The target is the molybdopterin synthase sulfur carrier subunit from Actinomycetota.

Target sequence: MATVRFFAAAAEAAGTESEHVEADDLGSLLADLRERHGAELTRVLALSTVLHDGQYVADPALPLRHDAVLDVLPPFAGG

Starting antibody Fv, numbered sequentially along each chain: VH: EVTLKESGPALVKPTQTLTLTCTFSGFSLSTDDLFIGWIRQPPGKALEWLANIMVRGLRVYNPSLKNRLTISKDTSKNQVVLTMTNMDPVDTATYYCARFDSYSIDVWGQGTMVTVSS VL: DIQMTQSPSSLSASVGDRVTITCLASEDISDYLAWYQQKPGKAPKLLIYAASSLESGVPSRFSGSGSGTDYTLTISSLQPEDFATYYCQQYLLMIFTFGGGTKVEIK

Backbone model:
């Protein structure tokens, strides 16, 4: 299972700082997160930088190993 | 008072590995909105972001340099270390350590000039 | 990646002139934009964050405006100490990118 870590507004929207997701690729992982957490996280994800093992990723076809770590980094409101 | 100071070699030969140390004081890396990163500037050219290190072991790298960069921290010494492999003359630049606050850069080090030459 | 296109690359102006510098993002960055001033031989200094918010200690003659992809730094009355190069930076993505810079020469 991949580990997803949520930062700042993403953690607030998900209601947790991390969770485990069973997914074969990035697209299915992000779809699962949107389904689990609904509209609040969906809006935050649209603005977020997603990192896979420290590297920026955007391709939904990106394969995920069972020990993958993903980080969800939304921009800050300011200040 | 917040300070950042870069240290490392002024001259590196092509193919060698550059190691730069940033020593910081006046704050800690304990929240999601404060982090330390590296930016470089070739003489007379634009700024280029290299890497950041954040809380919970998060490290982010410029994708164009991803296989050459490693960033780490030693919180007991208030130090962040950047390693860049396979240096080339085009990597000649001033290297800045910087503090990012809510992703904008609010504090810069004075910079250290690194020349890559035979 | 989000590309930042800054214009002009250089300009000359007289003391007291209004100076405008433009930064175009390759996609909507939702006001996640900063402006920096860099004087020769010095590190850059933050002027504006969140597109329009003035950093503490920055003179009020500096202002930022714009939205979406189009952003502007304005110096309402150019002073001799404003000779510098100015950079924009997007921070919507954690893959940070800078504009190419605008060199302001006072003449």
């Amino acid at each position: 299972m991949a580990t997803v870590r949520f930062f700042a507004a993403a953690a607030e929207a998900a209601g947790t700082e991390s969770e485990h997701v069973e997914a074969d690729d990035l697209g299915s992982l992000l779809a699962d997160l949107r389904e689990r957490h609904g509209a609040e996280l969906t809006r935050v994800l649209a603005l977020s930088t997603v990192l896979h093992d420290g590297q920026y990723v955007a391709d939904p076809a990106l394969p995920l190993r069972h020990d993958a770590v993903l980080d969800v980094l939304p921009p800050f409101a300011g200040g | 008072e917040v300070t950042l100071k870069e240290s490392g070699p002024a001259l590196v030969k092509p193919t060698q590995t550059l190691t730069l140390t940033c020593t910081f004081s006046g704050f800690s890396l304990s929240t999601d909105d404060l982090f330390i990163g590296w930016i470089r500037q070739p003489p007379g050219k634009a700024l280029e972001w290299l890497a950041n290190i954040m809380v919970r072991g998060l490290r982010v790298y410029n994708p164009s340099l991803k296989n050459r960069l490693t960033i780490s921290k030693d919180t007991s010494k208030n130090q962040v270390v950047l390693t860049m492999t396979n240096m080339d003359p085009v990597d000649t630049a001033t290297y800045y350590c910087a503090r990012f606050d809510s992703y904008s850069i609010d504090v810069w080090g004075q910079g250290t000039m690194v020349t890559v030459s035979s | 990646d989000i590309q930042m296109t800054q214009s002009p690359s250089s300009l000359s102006a007289s003391v007291g002139d209004r100076v405008t510098i433009t930064c175009l993002a390759s996609e909507d960055i939702s006001d996640y934009l900063a402006w920096y001033q860099q004087k020769p031989g010095k590190a850059p200094k933050l002027l504006i964050y969140a597109a329009s918010s003035l950093e503490s200690g920055v003179p009020s003659r500096f202002s930022g405006s714009g939205s979406g992809t189009d952003y502007t730094l304005t110096i309402s009355s150019l002073q001799p100490e404003d000779f510098a190069t100015y950079y924009c930076q997007q921070y919507l993505l954690m893959i940070f990118t800078f504009g190419g810079g605008t060199k302001v020469e006072i003449k």

All structures and effects on binding described here are computational predictions, not measurements.

## Mutant 1

Heavy-chain M54L/L58Y merits a look because it is predicted to impair binding severely. In the starting design, Met54 rests on target Leu73, and Leu58 on target Phe7, Asp71 and Leu73. The mutant cannot be placed reliably on the target. Tyrosine may be too bulky for this largely apolar patch, but the two changes cannot be judged separately.

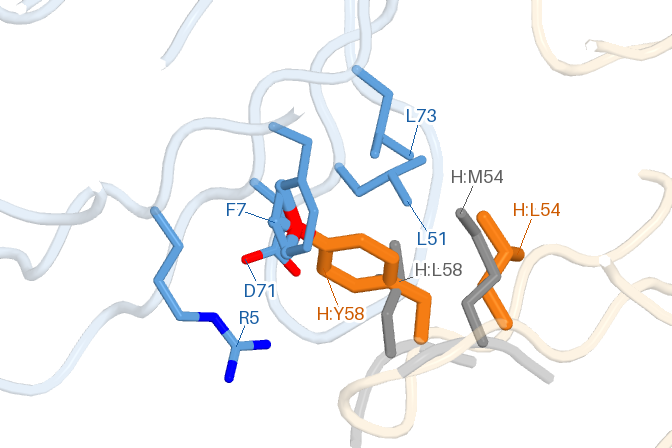
Heavy-chain M54L/L58Y with target Phe7, Asp71 and Leu73, showing old side chains in gray, new ones in orange and target residues in blue. The close-ups each come from a single predicted structure, whose polar contacts are dashed; the text goes by what most predictions agree on, which may be fewer bonds.

## Mutant 2

If heavy-chain R56E/light-chain L93Y is engineered into the incumbent, the target is expected to find it a much looser partner. Arg56 forms a salt bridge with target Glu17, hydrogen-bonds to target Arg5 and Phe6, and lies against target Phe7, while Leu93 meets target Tyr56. No dependable pose emerges. Repulsion between the new glutamate and Glu17 is plausible, although the larger light-chain residue may contribute.

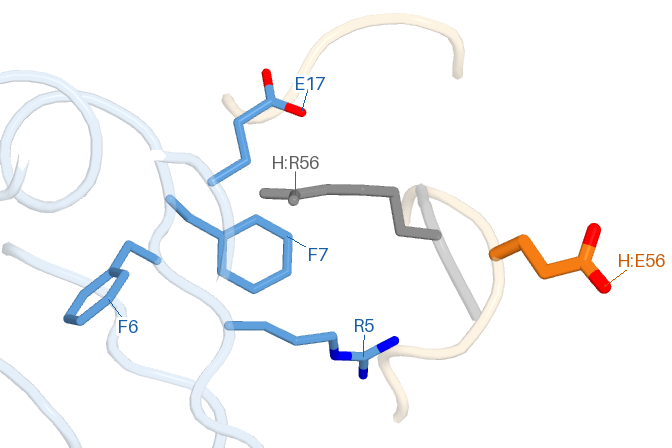
Heavy-chain R56E with target Arg5, Phe6, Phe7 and Glu17.

## Mutant 3

As modelled, the heavy-chain V55S/light-chain I95L mutant may well bind as tightly as the incumbent. Valine and serine alike only graze target Phe7. Leu95 gives up the isoleucine's contact with target Tyr56, and the backbone of light-chain Met94 loses its hydrogen bond to target Thr49. These losses appear tolerable, but the pair is not kept.

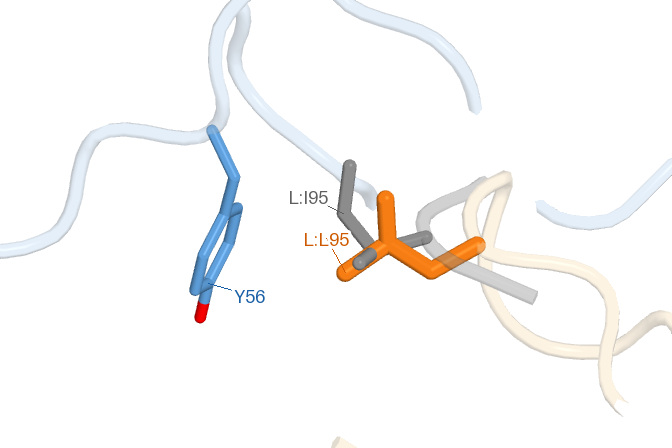
Light-chain I95L beside target Tyr56.

## Mutant 4

Heavy-chain L58D/Y103F deserves attention because it greatly weakens predicted binding. Aspartate puts a negative charge where leucine met target Phe7, Leu73 and the acidic Asp71. Phenylalanine removes the hydroxyl of Tyr103, a residue that hydrogen-bonds to the backbone of target Pro74. Either could be costly, and the mutant's pose is too uncertain to say which.

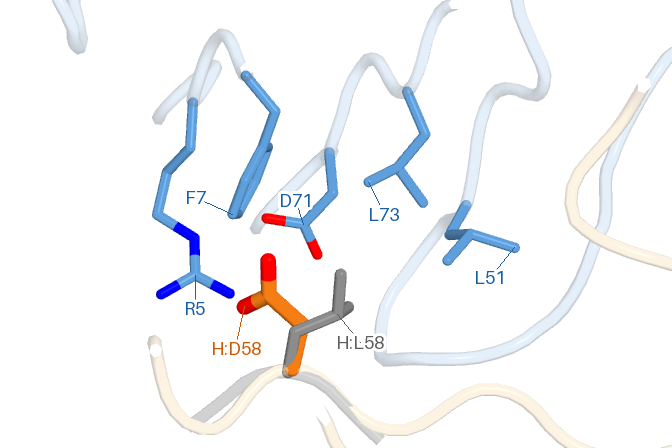
Heavy-chain L58D, laid onto the earlier design's pose, with target Phe7, Asp71 and Leu73.

## Mutant 5

If light-chain Y49L is introduced, the target is predicted to find an essentially unchanged partner. Neither residue makes lasting contact from this framework position, which probably explains the indifference. Heavy-chain Tyr103 gains packing against target Pro74 without evident benefit, and the incumbent stands.

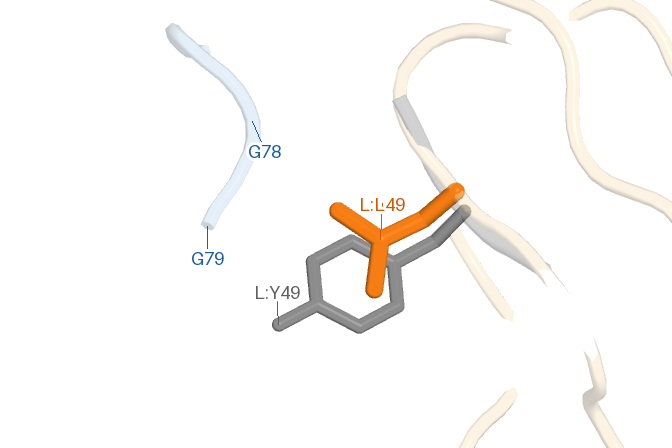
Light-chain Y49L with target Gly78 and Gly79.

## Mutant 6

The heavy-chain D101Q/S102Y mutant may well match the incumbent in computed affinity. Position 101 has no stable contact in either form. Tyr102 keeps the serine's contact with target Phe76 and also reaches target Gly79, but that terminal residue may be too flexible to offer much. Neither change is retained.

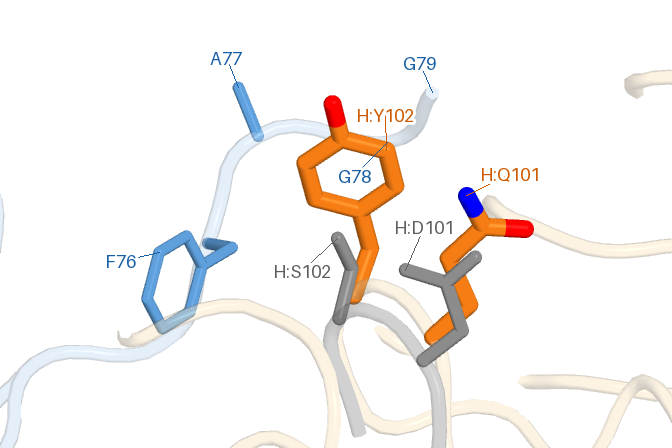
Heavy-chain D101Q/S102Y with target Phe76, Ala77, Gly78 and Gly79.

## Mutant 7

Heavy-chain F100Q is worth examining because it improves predicted binding. Neither side chain steadily touches the target, so the effect is presumably indirect, perhaps through repacking around CDR-H3. Heavy-chain Phe35 now reaches target Leu73, heavy-chain Met54 moves from that leucine to target Phe7, and heavy-chain Tyr103 releases target Phe76. This mutant becomes the incumbent.

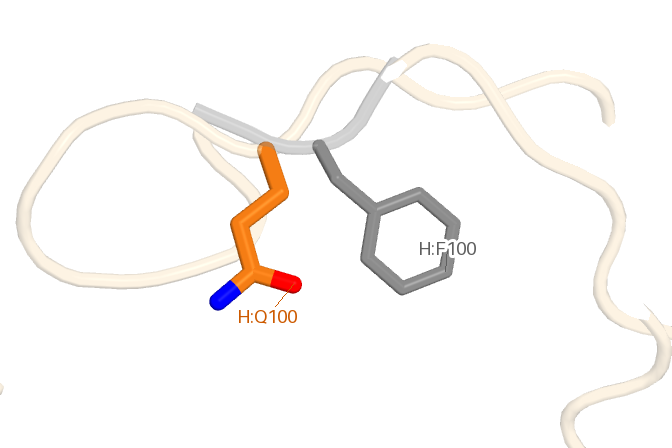
Heavy-chain F100Q, with no target residue near enough to draw.

## Mutant 8

With heavy-chain R56N/light-chain I95F built in, the antibody is expected to be a far looser partner. Arg56 hydrogen-bonds to the backbones of target Phe6 and Glu17, and Ile95 sits against target Tyr56. The mutant has no convincing pose. Asparagine is probably too short to reproduce the arginine's network, consistent with the glutamate result, although both replacements came with a second change.

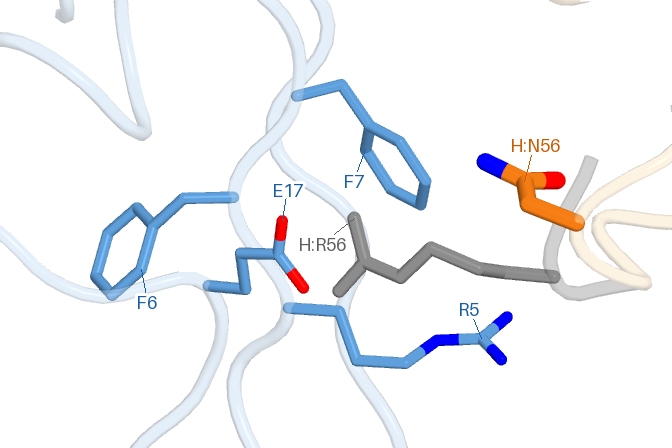
Heavy-chain R56N with target Arg5, Phe6, Phe7 and Glu17.

## Mutant 9

Taken as a pair, heavy-chain F35L/D101T may well bind more tightly than the incumbent, according to the prediction. Leu35 keeps the phenylalanine's contact with target Phe76 but not with target Leu73, while position 101 still only brushes Phe76. Heavy-chain Met54 gains packing on that same ring, perhaps because the smaller leucine leaves room. Neither change can be credited alone, and both are carried forward.

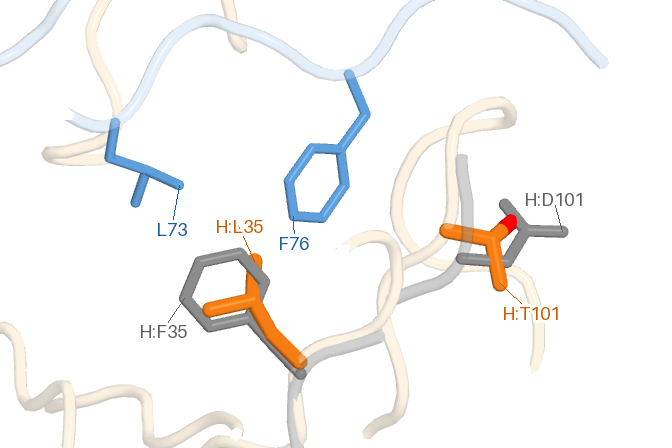
Heavy-chain F35L/D101T with target Leu73 and Phe76.

## Mutant 10

Heavy-chain D32I/L35Y merits attention because it sharply reduces predicted binding. Asp32 hydrogen-bonds to the backbone of target Ala8, which an isoleucine side chain cannot do. Tyrosine returns a large ring, now with a hydroxyl, to the position beside target Phe76. A lost polar anchor and crowding are both possible, but there is no reliable pose to distinguish them.

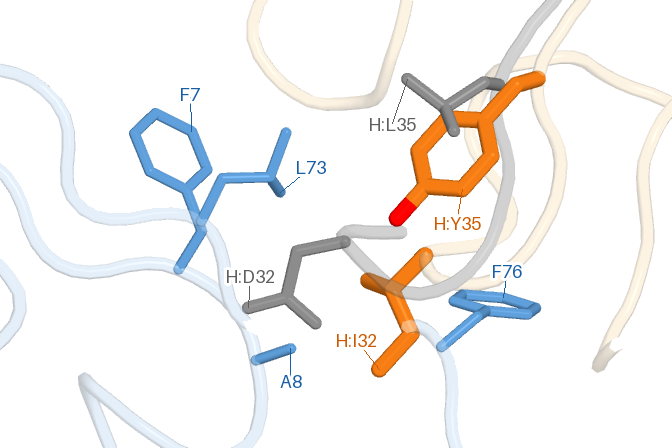
Heavy-chain D32I/L35Y with target Phe7, Ala8, Leu73 and Phe76.

## Mutant 11

If light-chain D31G/L93S is engineered in, the target is predicted to find a much weaker partner. Asp31 has no persistent contact, whereas Leu93 lies across target Thr49 and Tyr56. The mutant's placement is uncertain. Serine would remove much of that hydrophobic cover, though glycine could also loosen CDR-L1.

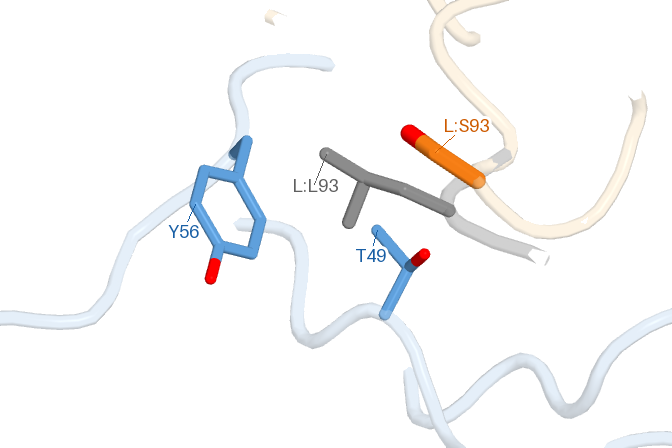
Light-chain L93S with target Thr49 and Tyr56.

## Mutant 12

Taken alone, heavy-chain L58V is predicted to bind far less tightly than the incumbent. Leucine spans target Phe7, Leu51, Asp71 and Leu73, but valine reaches only Phe7 and Asp71. Heavy-chain Met54 also leaves target Phe76, and heavy-chain Tyr61 loses its packing and backbone hydrogen bond with target Gly54. This isolated change suggests that position 58 needs reach as well as hydrophobicity.

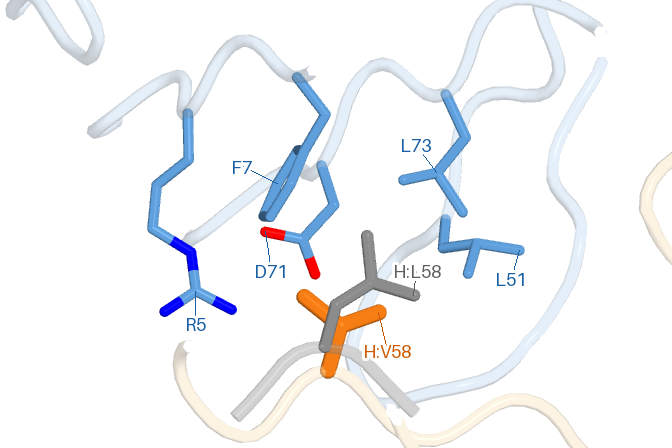
Heavy-chain L58V with target Phe7, Leu51, Asp71 and Leu73.

## Mutant 13

Heavy-chain R59K is worth a look because it strongly impairs modelled binding. Arginine only skims target Leu51 and Gly54, and lysine keeps both the charge and the faint Gly54 contact. The contacts do not explain so large a loss.

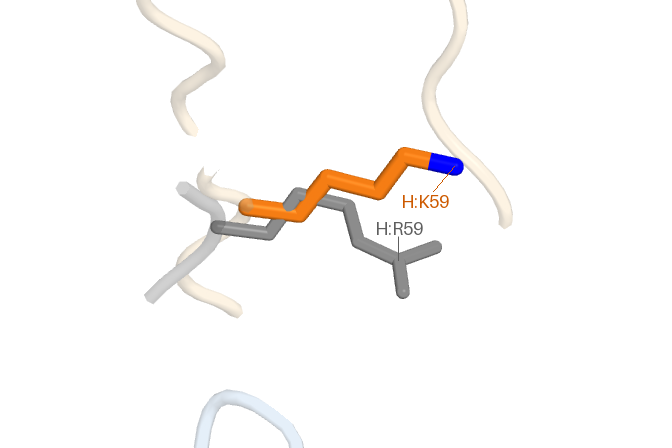
Heavy-chain R59K, with no target residue close enough to show.

## Mutant 14

If heavy-chain V60L/light-chain L93M is introduced, the expected result is a far looser partner. Leu60 still meets target Leu51, and Met93 retains target Thr49 and Tyr56, adding a backbone hydrogen bond to the latter. Despite some new packing elsewhere, heavy-chain Tyr61 again parts from target Gly54, and light-chain Leu92 from target Pro75. The longer side chains may shift the overall fit.

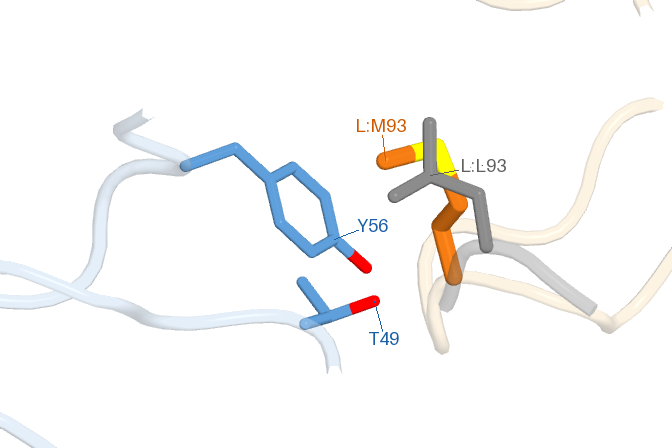
Light-chain L93M with target Thr49 and Tyr56.

## Mutant 15

As modelled, the heavy-chain L34V/Y103R mutant may well bind more tightly than the incumbent. Position 34 grazes target Phe76 before and after. Tyr103 by now only brushes target Gly79, and arginine makes no lasting contact. Heavy-chain Val55 settles onto target Phe7, suggesting an indirect loop adjustment that cannot be assigned to either change. Both are kept.

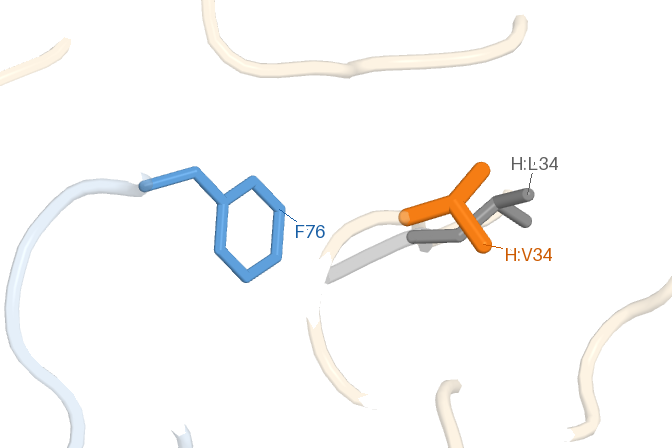
Heavy-chain L34V beside target Phe76.

## The final design and what the target favors

The best design is mutant 15, which carries heavy-chain L34V/F35L/F100Q/D101T/Y103R and is predicted to bind far better than the starting antibody.

Final sequence: VH: EVTLKESGPALVKPTQTLTLTCTFSGFSLSTDDVLIGWIRQPPGKALEWLANIMVRGLRVYNPSLKNRLTISKDTSKNQVVLTMTNMDPVDTATYYCARQTSRSIDVWGQGTMVTVSS VL: DIQMTQSPSSLSASVGDRVTITCLASEDISDYLAWYQQKPGKAPKLLIYAASSLESGVPSRFSGSGSGTDYTLTISSLQPEDFATYYCQQYLLMIFTFGGGTKVEIK

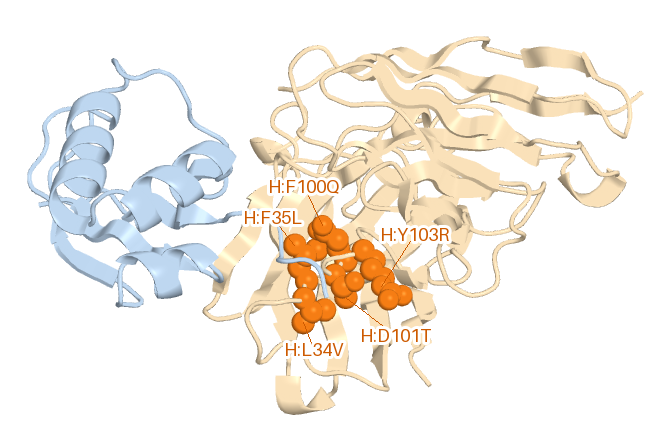
The whole final complex, with the target in pale blue, the binder in pale orange and side chains that differ from the start as orange spheres.

The predictions favor closely fitted aliphatic side chains over the target's exposed strands. Heavy-chain Leu58 is central, covering target Phe7, Leu51 and Leu73 with help from heavy-chain Met54, Val55 and Val60. Heavy-chain Leu35, Met54 and Ser102 join light-chain Met94 around target Phe76, while light-chain Leu92 through Ile95 cover target Leu47, Thr49, Tyr56 and Pro75.

Around this core, the favored polar anchors are a long, positive arginine at heavy-chain 56 for target Glu17 and the Phe6 backbone, and a hydrogen-bonding aspartate at heavy-chain 32 for target Ala8. The backbone bond between heavy-chain Tyr61 and target Gly54 also seems worth preserving.

The predictions argue most directly against shortening heavy-chain Leu58 or exchanging heavy-chain Arg59 for lysine. With less certainty, because the changes were paired, they discourage replacing the polar anchors or light-chain Leu93. The predicted gains come instead from CDR-H1 and CDR-H3 positions mostly at or behind the edge of the interface, where each successful mutant replaces an aromatic residue and appears to let its neighbors fit the target better.